# Designing a minibinder against a DUF3806 protein

The target was a DUF3806 domain-containing protein from an unclassified Candidatus Riflebacteria bacterium, possibly just one domain of it.

Target sequence: MQTQIHQFNNADRQWLAQGLSIGREICTRYLSEKVIDAEALDRVFALWAASPAGARKFSANDVAHGLGCLFGELLQKQFRFSWCRIEDRFGNEPALLDEATGSIVMPANAVYKRIEPELQQQPFFTPMWQMITAHLEKNTNKPED

Its binding site combined an exposed strand edge, neighboring helices and a loop. The binder, 63 residues long, laid its first strand along that edge.

Starting binder: MSFRLRFEDLLIILQVPDGYLIADVDKNEVYYTDKDLRPIPKNEVDEYPEAYRVILDIVERMR

Computed backbone of the complex, before any changes:
């Protein structure tokens, strides 16, 4: 099955808007600072995961949806990523595409896979950020200006 | 040869003509697969040095 790239439809745009809203609420609950970067997202996930399951205000789905959308927003703001829907042998889901390099990032599904208990105590967003930016910075001269 | 990279989880996935080259950053492994993502033993794989260099450059820049 060939990779097919689709523009966001109305449902995708609503999914993103809800995810960003949920993600900001989660960060407000767990962070004292307003700067959101990959390390801050790792801290938010760790604090949520350390809360007792019965005391958590946000479901696992809220966390994957919210933090995944925020991570995608970081990529979109710092690089030339655009949101799109990717349909291929791996699935049919929202993703970020950098058309200059052809790079594809799956931010929300990857966060959801990290909700399992044995993985909850390991940083995730920071190494994802590092491998993506290592690739992109090699292929660009000045990403911020 | 032009390589499309897919970043999913802690995997870097690069399509090659016969399947994929995968770097598993969490396990510190690099291996080839067929088109169904089944690992190919090293003695049966057709290697793609250009693809391998792309993957290694990323992994080394993370350090």
């Amino acid at each position: 099955m060939q990779t097919q790239i689709h523009q966001f439809n109305n449902a995708d745009r609503q999914w993103l808007a809800q995810g960003l809203s949920i993600g900001r609420e989660i960060c407000t609950r767990y962070l004292s600072e307003k700067v959101i970067d990959a390390e801050a997202l790792d801290r938010v996930f760790a604090l949520w995961a350390a809360s007792p399951a019965g005391a958590r205000k946000f479901s696992a789905n809220d966390v994957a949806h919210g933090l995944g959308c925020l991570f995608g927003e970081l990529l979109q703001k710092q690089f030339r990523f655009s949101w799109c829907r990717i349909e291929d042998r791996f699935g049919n889901e929202p993703a970020l595409l950098d058309e200059a390099t052809g790079s594809i990032v799956m931010p929300a599904n990857a966060v959801y896979k990290r909700i399992e208990p044995e993985l909850q105590q390991q940083p995730f967003f920071t190494p994802m950020w590092q491998m993506i930016t290592a690739h992109l910075e090699k292929n660009t001269n000045k990403p911020e200006d | 040869m032009s390589f499309r990279l897919r970043f999913e989880d802690l995997l870097i996935i690069l399509q090659v003509p016969d399947g994929y080259l995968i770097a598993d950053v969490d396990k510190n492994e690099v291996y080839y697969t067929d088109k169904d993502l089944r690992p190919i033993p090293k003695n049966e794989v057709d290697e793609y040095p250009e693809a391998y260099r792309v993957i290694l450059d990323i992994v080394e820049r993370m350090r």

On the target, the strand edge included I104 and M106, the helices presented R114, M128, M131 and H135, and the loop carried R89 and F90. All structures and binding effects here were computed, and none was tested experimentally.

Each mutant was compared with the incumbent, the best design up to that point, initially the starting binder. Replaced residues always belong to the binder, and the partners they touch to the target.

## 1. R4M+V25R

R4 rested against target I104, while V25 only grazed M131. Computed binding went down sharply, and the mutant had no reliable pose. A charged arginine beside nonpolar M131 may have been costly, but the loss of R4 could also have mattered.

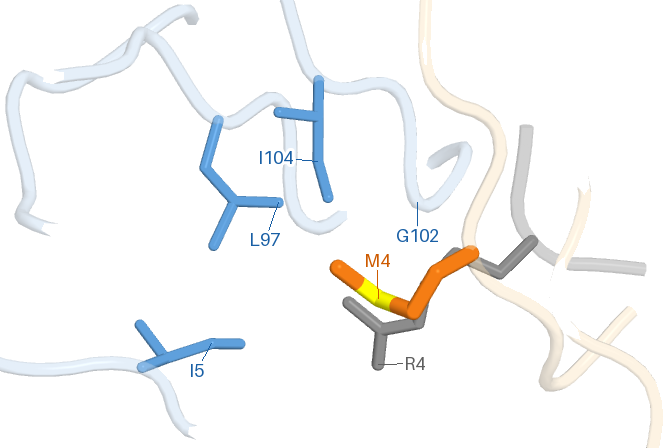
R4M near target G102 and I104, with the old side chain gray, the new one orange and target residues blue. The close-ups each come from a single predicted structure, whose polar contacts are dashed; a bond that most other predictions lack is treated as absent in the text.

## 2. D9S+L10H

D9 touched target A110 and formed a salt bridge with R114; L10 lay against F124, P127 and M128. Predicted affinity decreased greatly. No binding mode could be assigned with confidence, perhaps because one loop lost both a charge pair and a hydrophobic anchor.

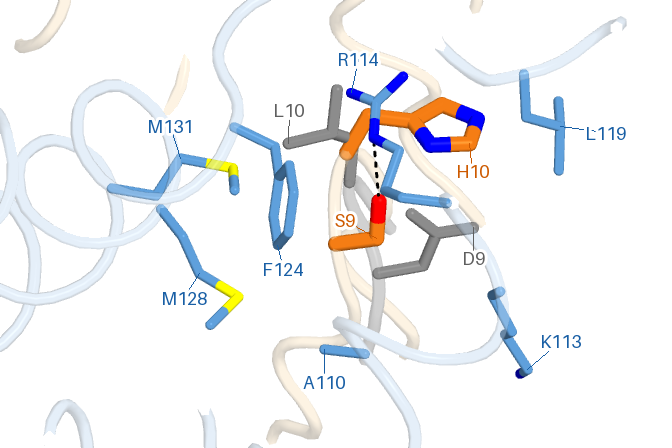
D9S+L10H with target A110, R114, F124 and M128.

## 3. Q15R+V16L

Neither Q15, in the second strand, nor V16, in the following loop, touched the target consistently. The mutant came out far behind in the prediction, with no dependable placement. The contacts did not explain this.

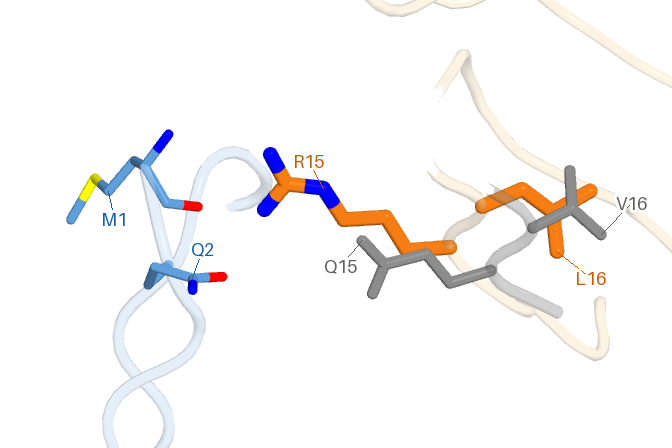
Q15R+V16L, overlaid on the earlier design's pose, near target M1 and Q2.

## 4. L10Q+L37E

Both leucines sat in loops, L10 against target F124, P127 and M128, and L37 against F90. Computed binding fell steeply, and the pose became uncertain. Polar or charged side chains probably covered these nonpolar patches poorly.

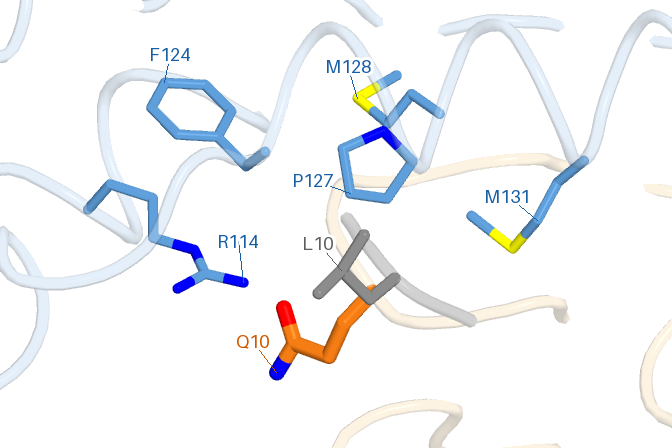
L10Q with target F124, P127 and M128.

## 5. L5M+Y20H+I58L

L5 paired its backbone with target I104 and touched H135. Y20, in the third strand, contacted R89 and F90, and helical I58 contacted M131 and H135. Predicted affinity decreased by a wide margin. No trustworthy complex emerged; reshaping several packed side chains may have spoiled the fit.

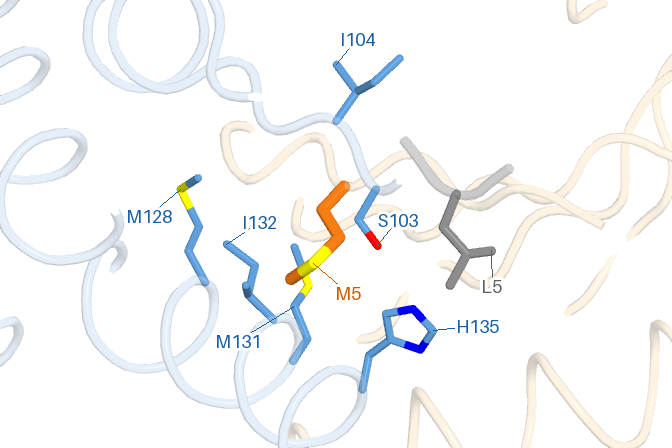
L5M, overlaid on the earlier design's pose, with target S103, I104 and H135.

## 6. E8D+D36A

E8, in the first strand, touched target M106, hydrogen-bonded to N109 and paired with K113. D36 formed a salt bridge with R89. This mutant came out behind in the prediction.

D8 kept the glutamate's contacts, but A36 only brushed R89. The missing salt bridge was the likelier cause, and new packing of binder I13 on target F90 apparently did not compensate.

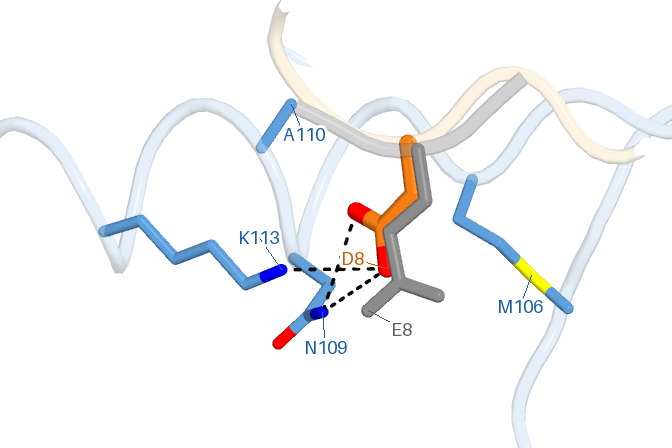
E8D with target M106, N109 and K113.

## 7. Y20V+I58S+R61K

Y20 leaned on target R89 and F90. From the binder's helix, I58 met M131 and H135, and R61 met A134 and K138. Computed binding went down heavily, without a credible pose. Valine and serine, both smaller than their predecessors, plausibly left gaps in the packing.

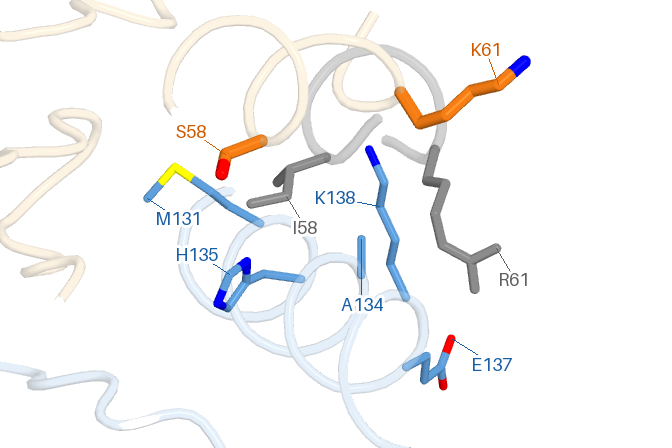
I58S+R61K with target M131, A134, H135 and K138.

## 8. R6I+F7T

R6 formed a salt bridge with target D88 and touched F90 and M106. F7 made backbone hydrogen bonds with I104 and M106, its ring nestled among S103, V105, M131, I132 and H135. The mutant came out far behind in the prediction and lacked a convincing pose. Isoleucine could not pair with D88, and threonine was probably too small for the ring's pocket.

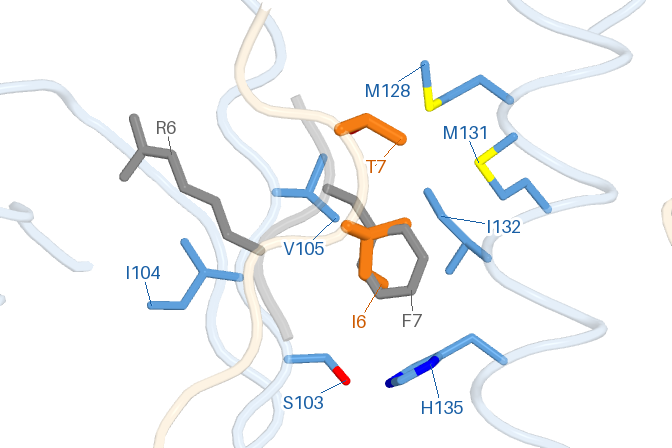
R6I+F7T with target I104, V105, M131, I132 and H135.

## 9. F3V+F7Y

F3 made only glancing contact with target T101, whereas F7 filled the pocket between the target's strand and helix. Predicted affinity decreased sharply, leaving the placement unresolved. Tyrosine's hydroxyl may have found neither room nor a partner in that largely nonpolar pocket, though F3V could have contributed.

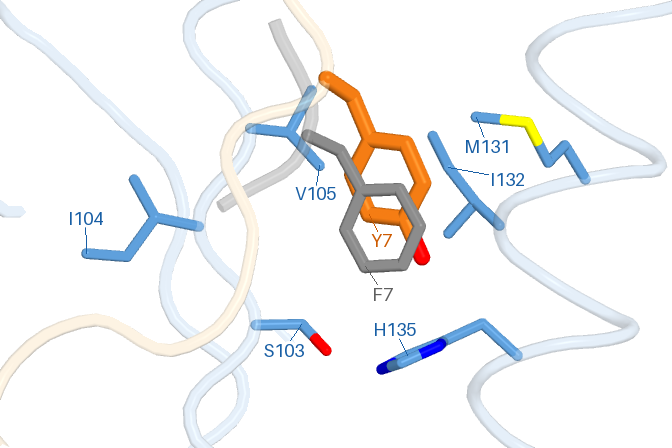
F7Y with target V105, M131, I132 and H135.

## 10. L10H+D26E

L10 covered target F124, P127 and M128; D26, in another loop, had no lasting contact. Computed binding went down.

H10 only skimmed R114 and M131, while the longer E26 reached R114 to form a salt bridge. The lost hydrophobic packing seemed to outweigh the new charge pair.

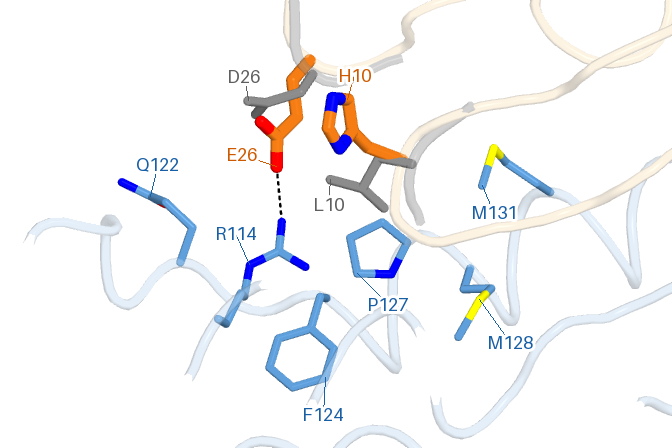
L10H+D26E with target R114, F124, P127, M128 and M131.

## 11. R6W+F7W

R6 paired with target D88 beside F90 and M106, and F7 occupied the pocket lined by V105, M131 and I132. Predicted affinity decreased drastically. No reliable complex was found, possibly because the bulky indoles crowded the paired strands while the D88 salt bridge was forfeited.

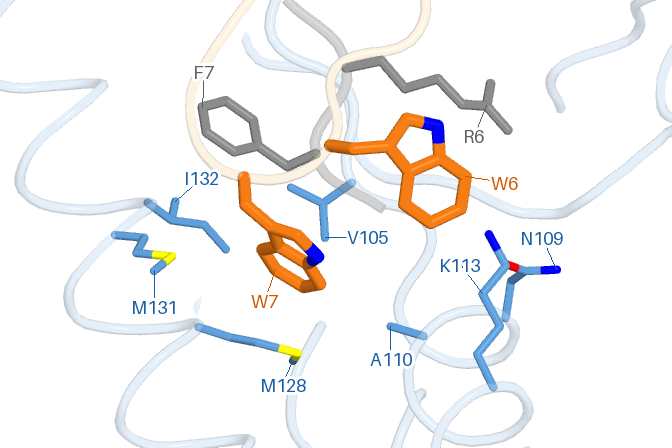
R6W+F7W with target V105, M128, M131 and I132.

## 12. D9S+D26E

D9 touched target A110 and paired with R114, while D26 had no regular partner. The mutant came out far behind in the prediction, its pose in doubt. Although E26 had reached R114 in mutant 10, it apparently could not stand in for D9.

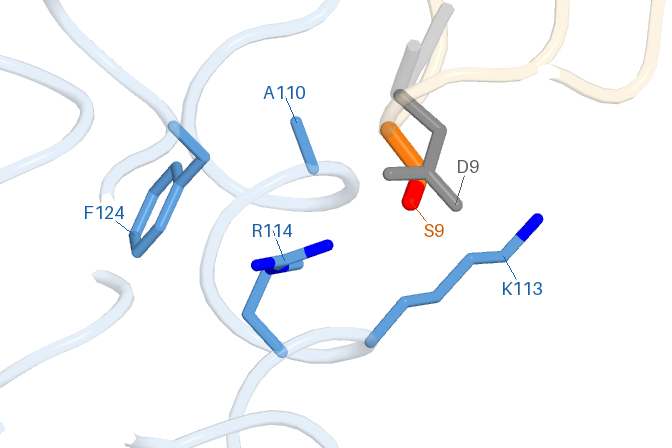
D9S with target A110, K113 and R114.

## 13. D26E+K35L

D26 made no steady contact, and loop residue K35 hydrogen-bonded to target R89 through its backbone. Computed binding went up, and this mutant became the incumbent, carrying both replacements forward.

E26 again formed a salt bridge with R114, this time with D9 and L10 both intact. L35 kept the backbone bond, which needs no particular side chain. The new bridge may have helped, as may removing a positive charge near R89; neither replacement was tested alone.

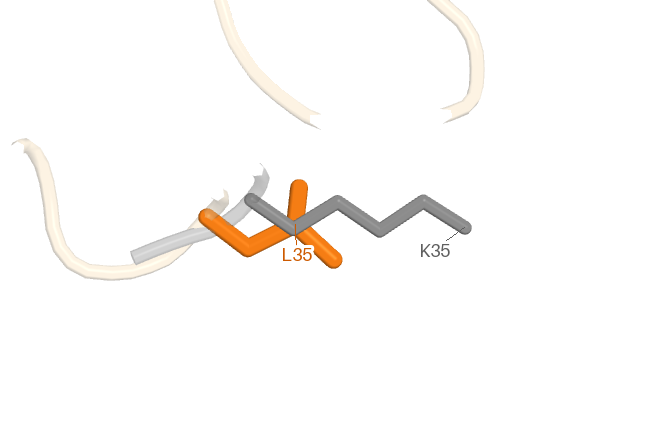
K35L, with no target residue close enough to be drawn.

## 14. F7Y+I13K

F7 sat among target V105, M131, I132 and H135, and I13, in the second strand, lightly touched F90. Predicted affinity decreased greatly, and no firm pose remained. A repeat failure with tyrosine pointed to a pocket intolerant of its hydroxyl, although lysine beside F90 was also suspect.

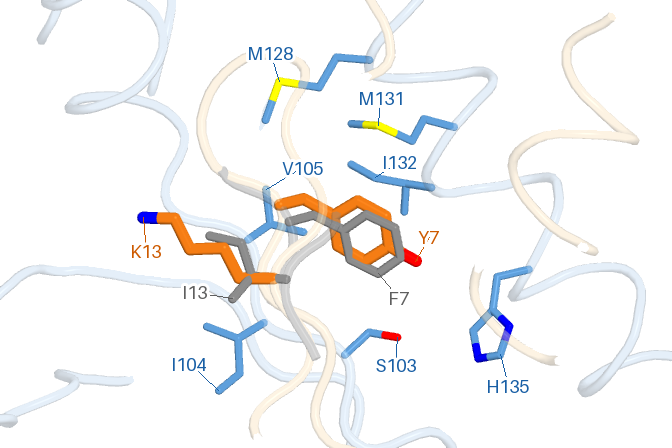
F7Y+I13K with target V105, M131, I132 and H135.

## 15. F7W+D36E+R61F

F7 held its usual pocket, D36 paired with target R89, and R61 lay along A134 and K138. Computed binding went down steeply, with no secure placement. Tryptophan may again have been too large, but the other replacements prevented firm attribution.

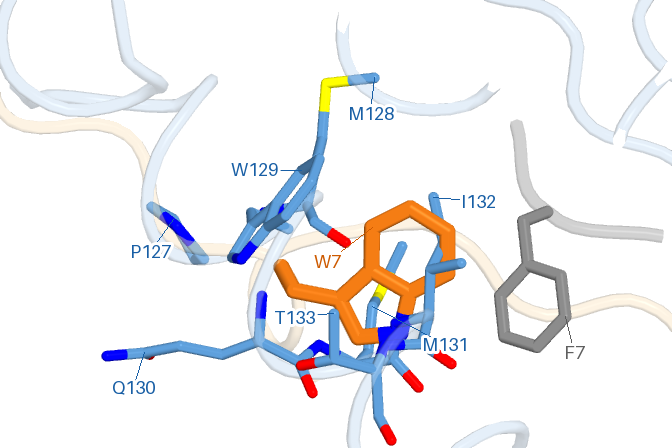
F7W, overlaid on the earlier design's pose, with target M128, M131 and I132.

## 16. D9S+N43S

In the incumbent, D9 touched target A110 and K113 and paired with R114. N43 had no persistent contact. The mutant came out far behind in the prediction.

S9 kept only A110, and S43 remained without a partner. Binder E8 lost its packing on M106 and N109 and settled against K113. Every D9S mutant had now fared badly, suggesting that the carboxylate secured this loop against R114.

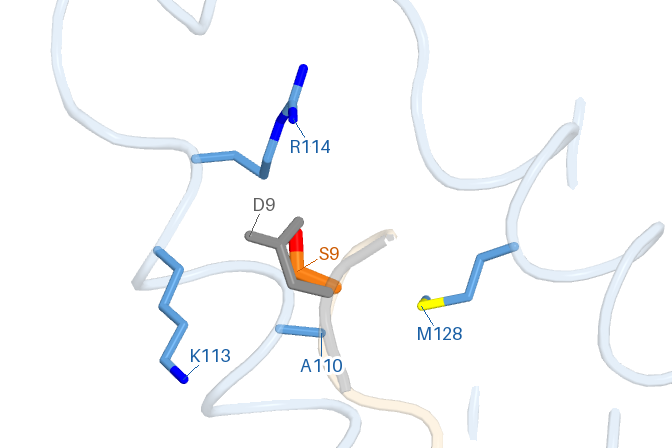
D9S with target A110, K113 and R114.

## 17. L5V+R63Q

L5 paired its backbone with target I104 and touched H135; R63, the binder's last residue, had no stable contact. Predicted affinity increased, and both replacements passed into the new incumbent.

V5 kept the same contacts and Q63 gained none, so the contacts offered no explanation. Valine's preference for β-strands might have steadied the paired edge.

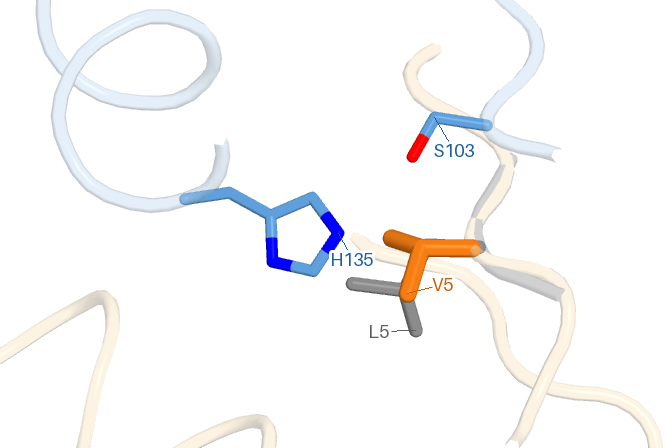
L5V with target S103 and H135.

## 18. R6E+Y20F

R6 formed a salt bridge with target D88 and touched F90 and M106, while Y20 rested on R89 and F90. Computed binding went down sharply, and the pose could not be trusted. Charge reversal beside D88 was the more obvious liability, though losing the tyrosine hydroxyl could not be dismissed.

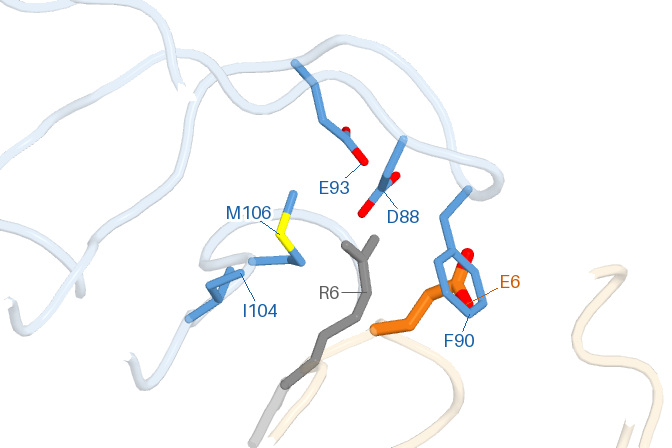
R6E, overlaid on the earlier design's pose, with target D88, F90, E93 and M106.

## 19. E8I+L14V+Q15D

E8 now touched target M106 and hydrogen-bonded to N109, but also lay near the like-charged E93. L14 and Q15, in the second strand, had no consistent contacts. This mutant came out ahead in the prediction and became the incumbent, with all its replacements kept.

I8 packed against F90, M106 and N109; V14 and D15 still had no partners. Binder R6 gained a hydrogen bond to target T3 but left M106, and binder R61 bonded to the backbone of A134. Trading charge repulsion for nonpolar packing was a plausible reason, though E8I was never isolated.

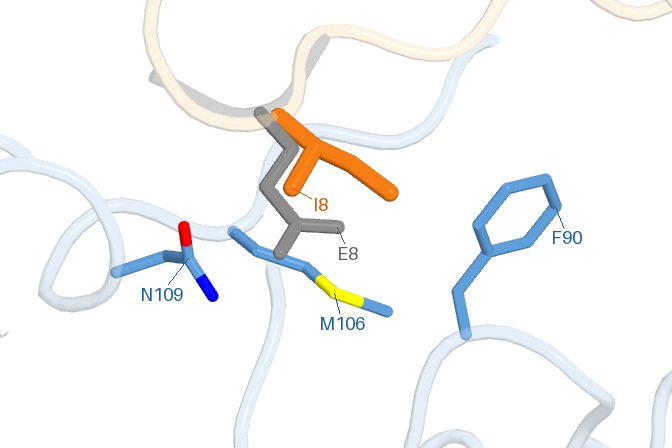
E8I with target F90, M106 and N109.

## The final design

Mutant 19 was the best overall, carrying L5V+E8I+L14V+Q15D+D26E+K35L+R63Q. It came out far ahead of the starting binder in the prediction, with a confidently modeled interface.

Final binder: MSFRVRFIDLLIIVDVPDGYLIADVEKNEVYYTDLDLRPIPKNEVDEYPEAYRVILDIVERMQ

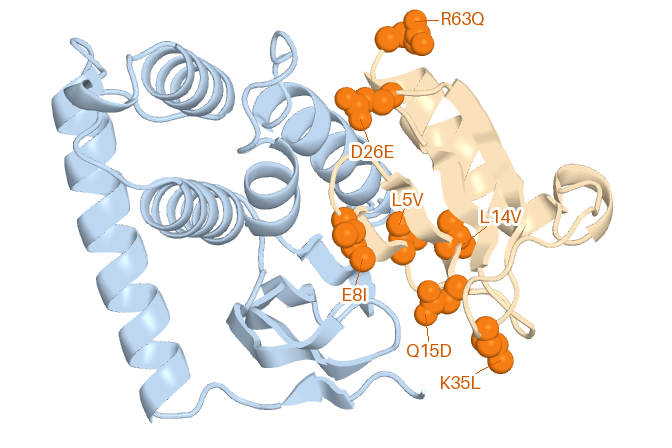
The final complex, with the target pale blue, the binder pale orange and side chains that differ from the start as orange spheres.

## What the target wants

Replacements always came in groups, so preferences at single positions remain inferences. The predictions favored a binder strand whose backbone paired with target I104 and M106 through positions 5 and 7. Phenylalanine at 7 suited the pocket of V105, M131, I132 and H135, and the β-branched V5 and I8 fitted on either side.

They also favored nonpolar cover around that strand: binder L10 on target P127 and M128, I58 on M131 and H135, and Y20 and L37 on F90. Complementary charges framed this core, with binder R6 facing target D88, D9 and E26 facing R114, D36 facing R89, and D57 facing K138.

The predictions argued against threonine, tyrosine or tryptophan at binder position 7, polar residues at 10, and giving up the charges at 6, 9 or 36. They also suggested avoiding an acid at 8 when it lies near target E93.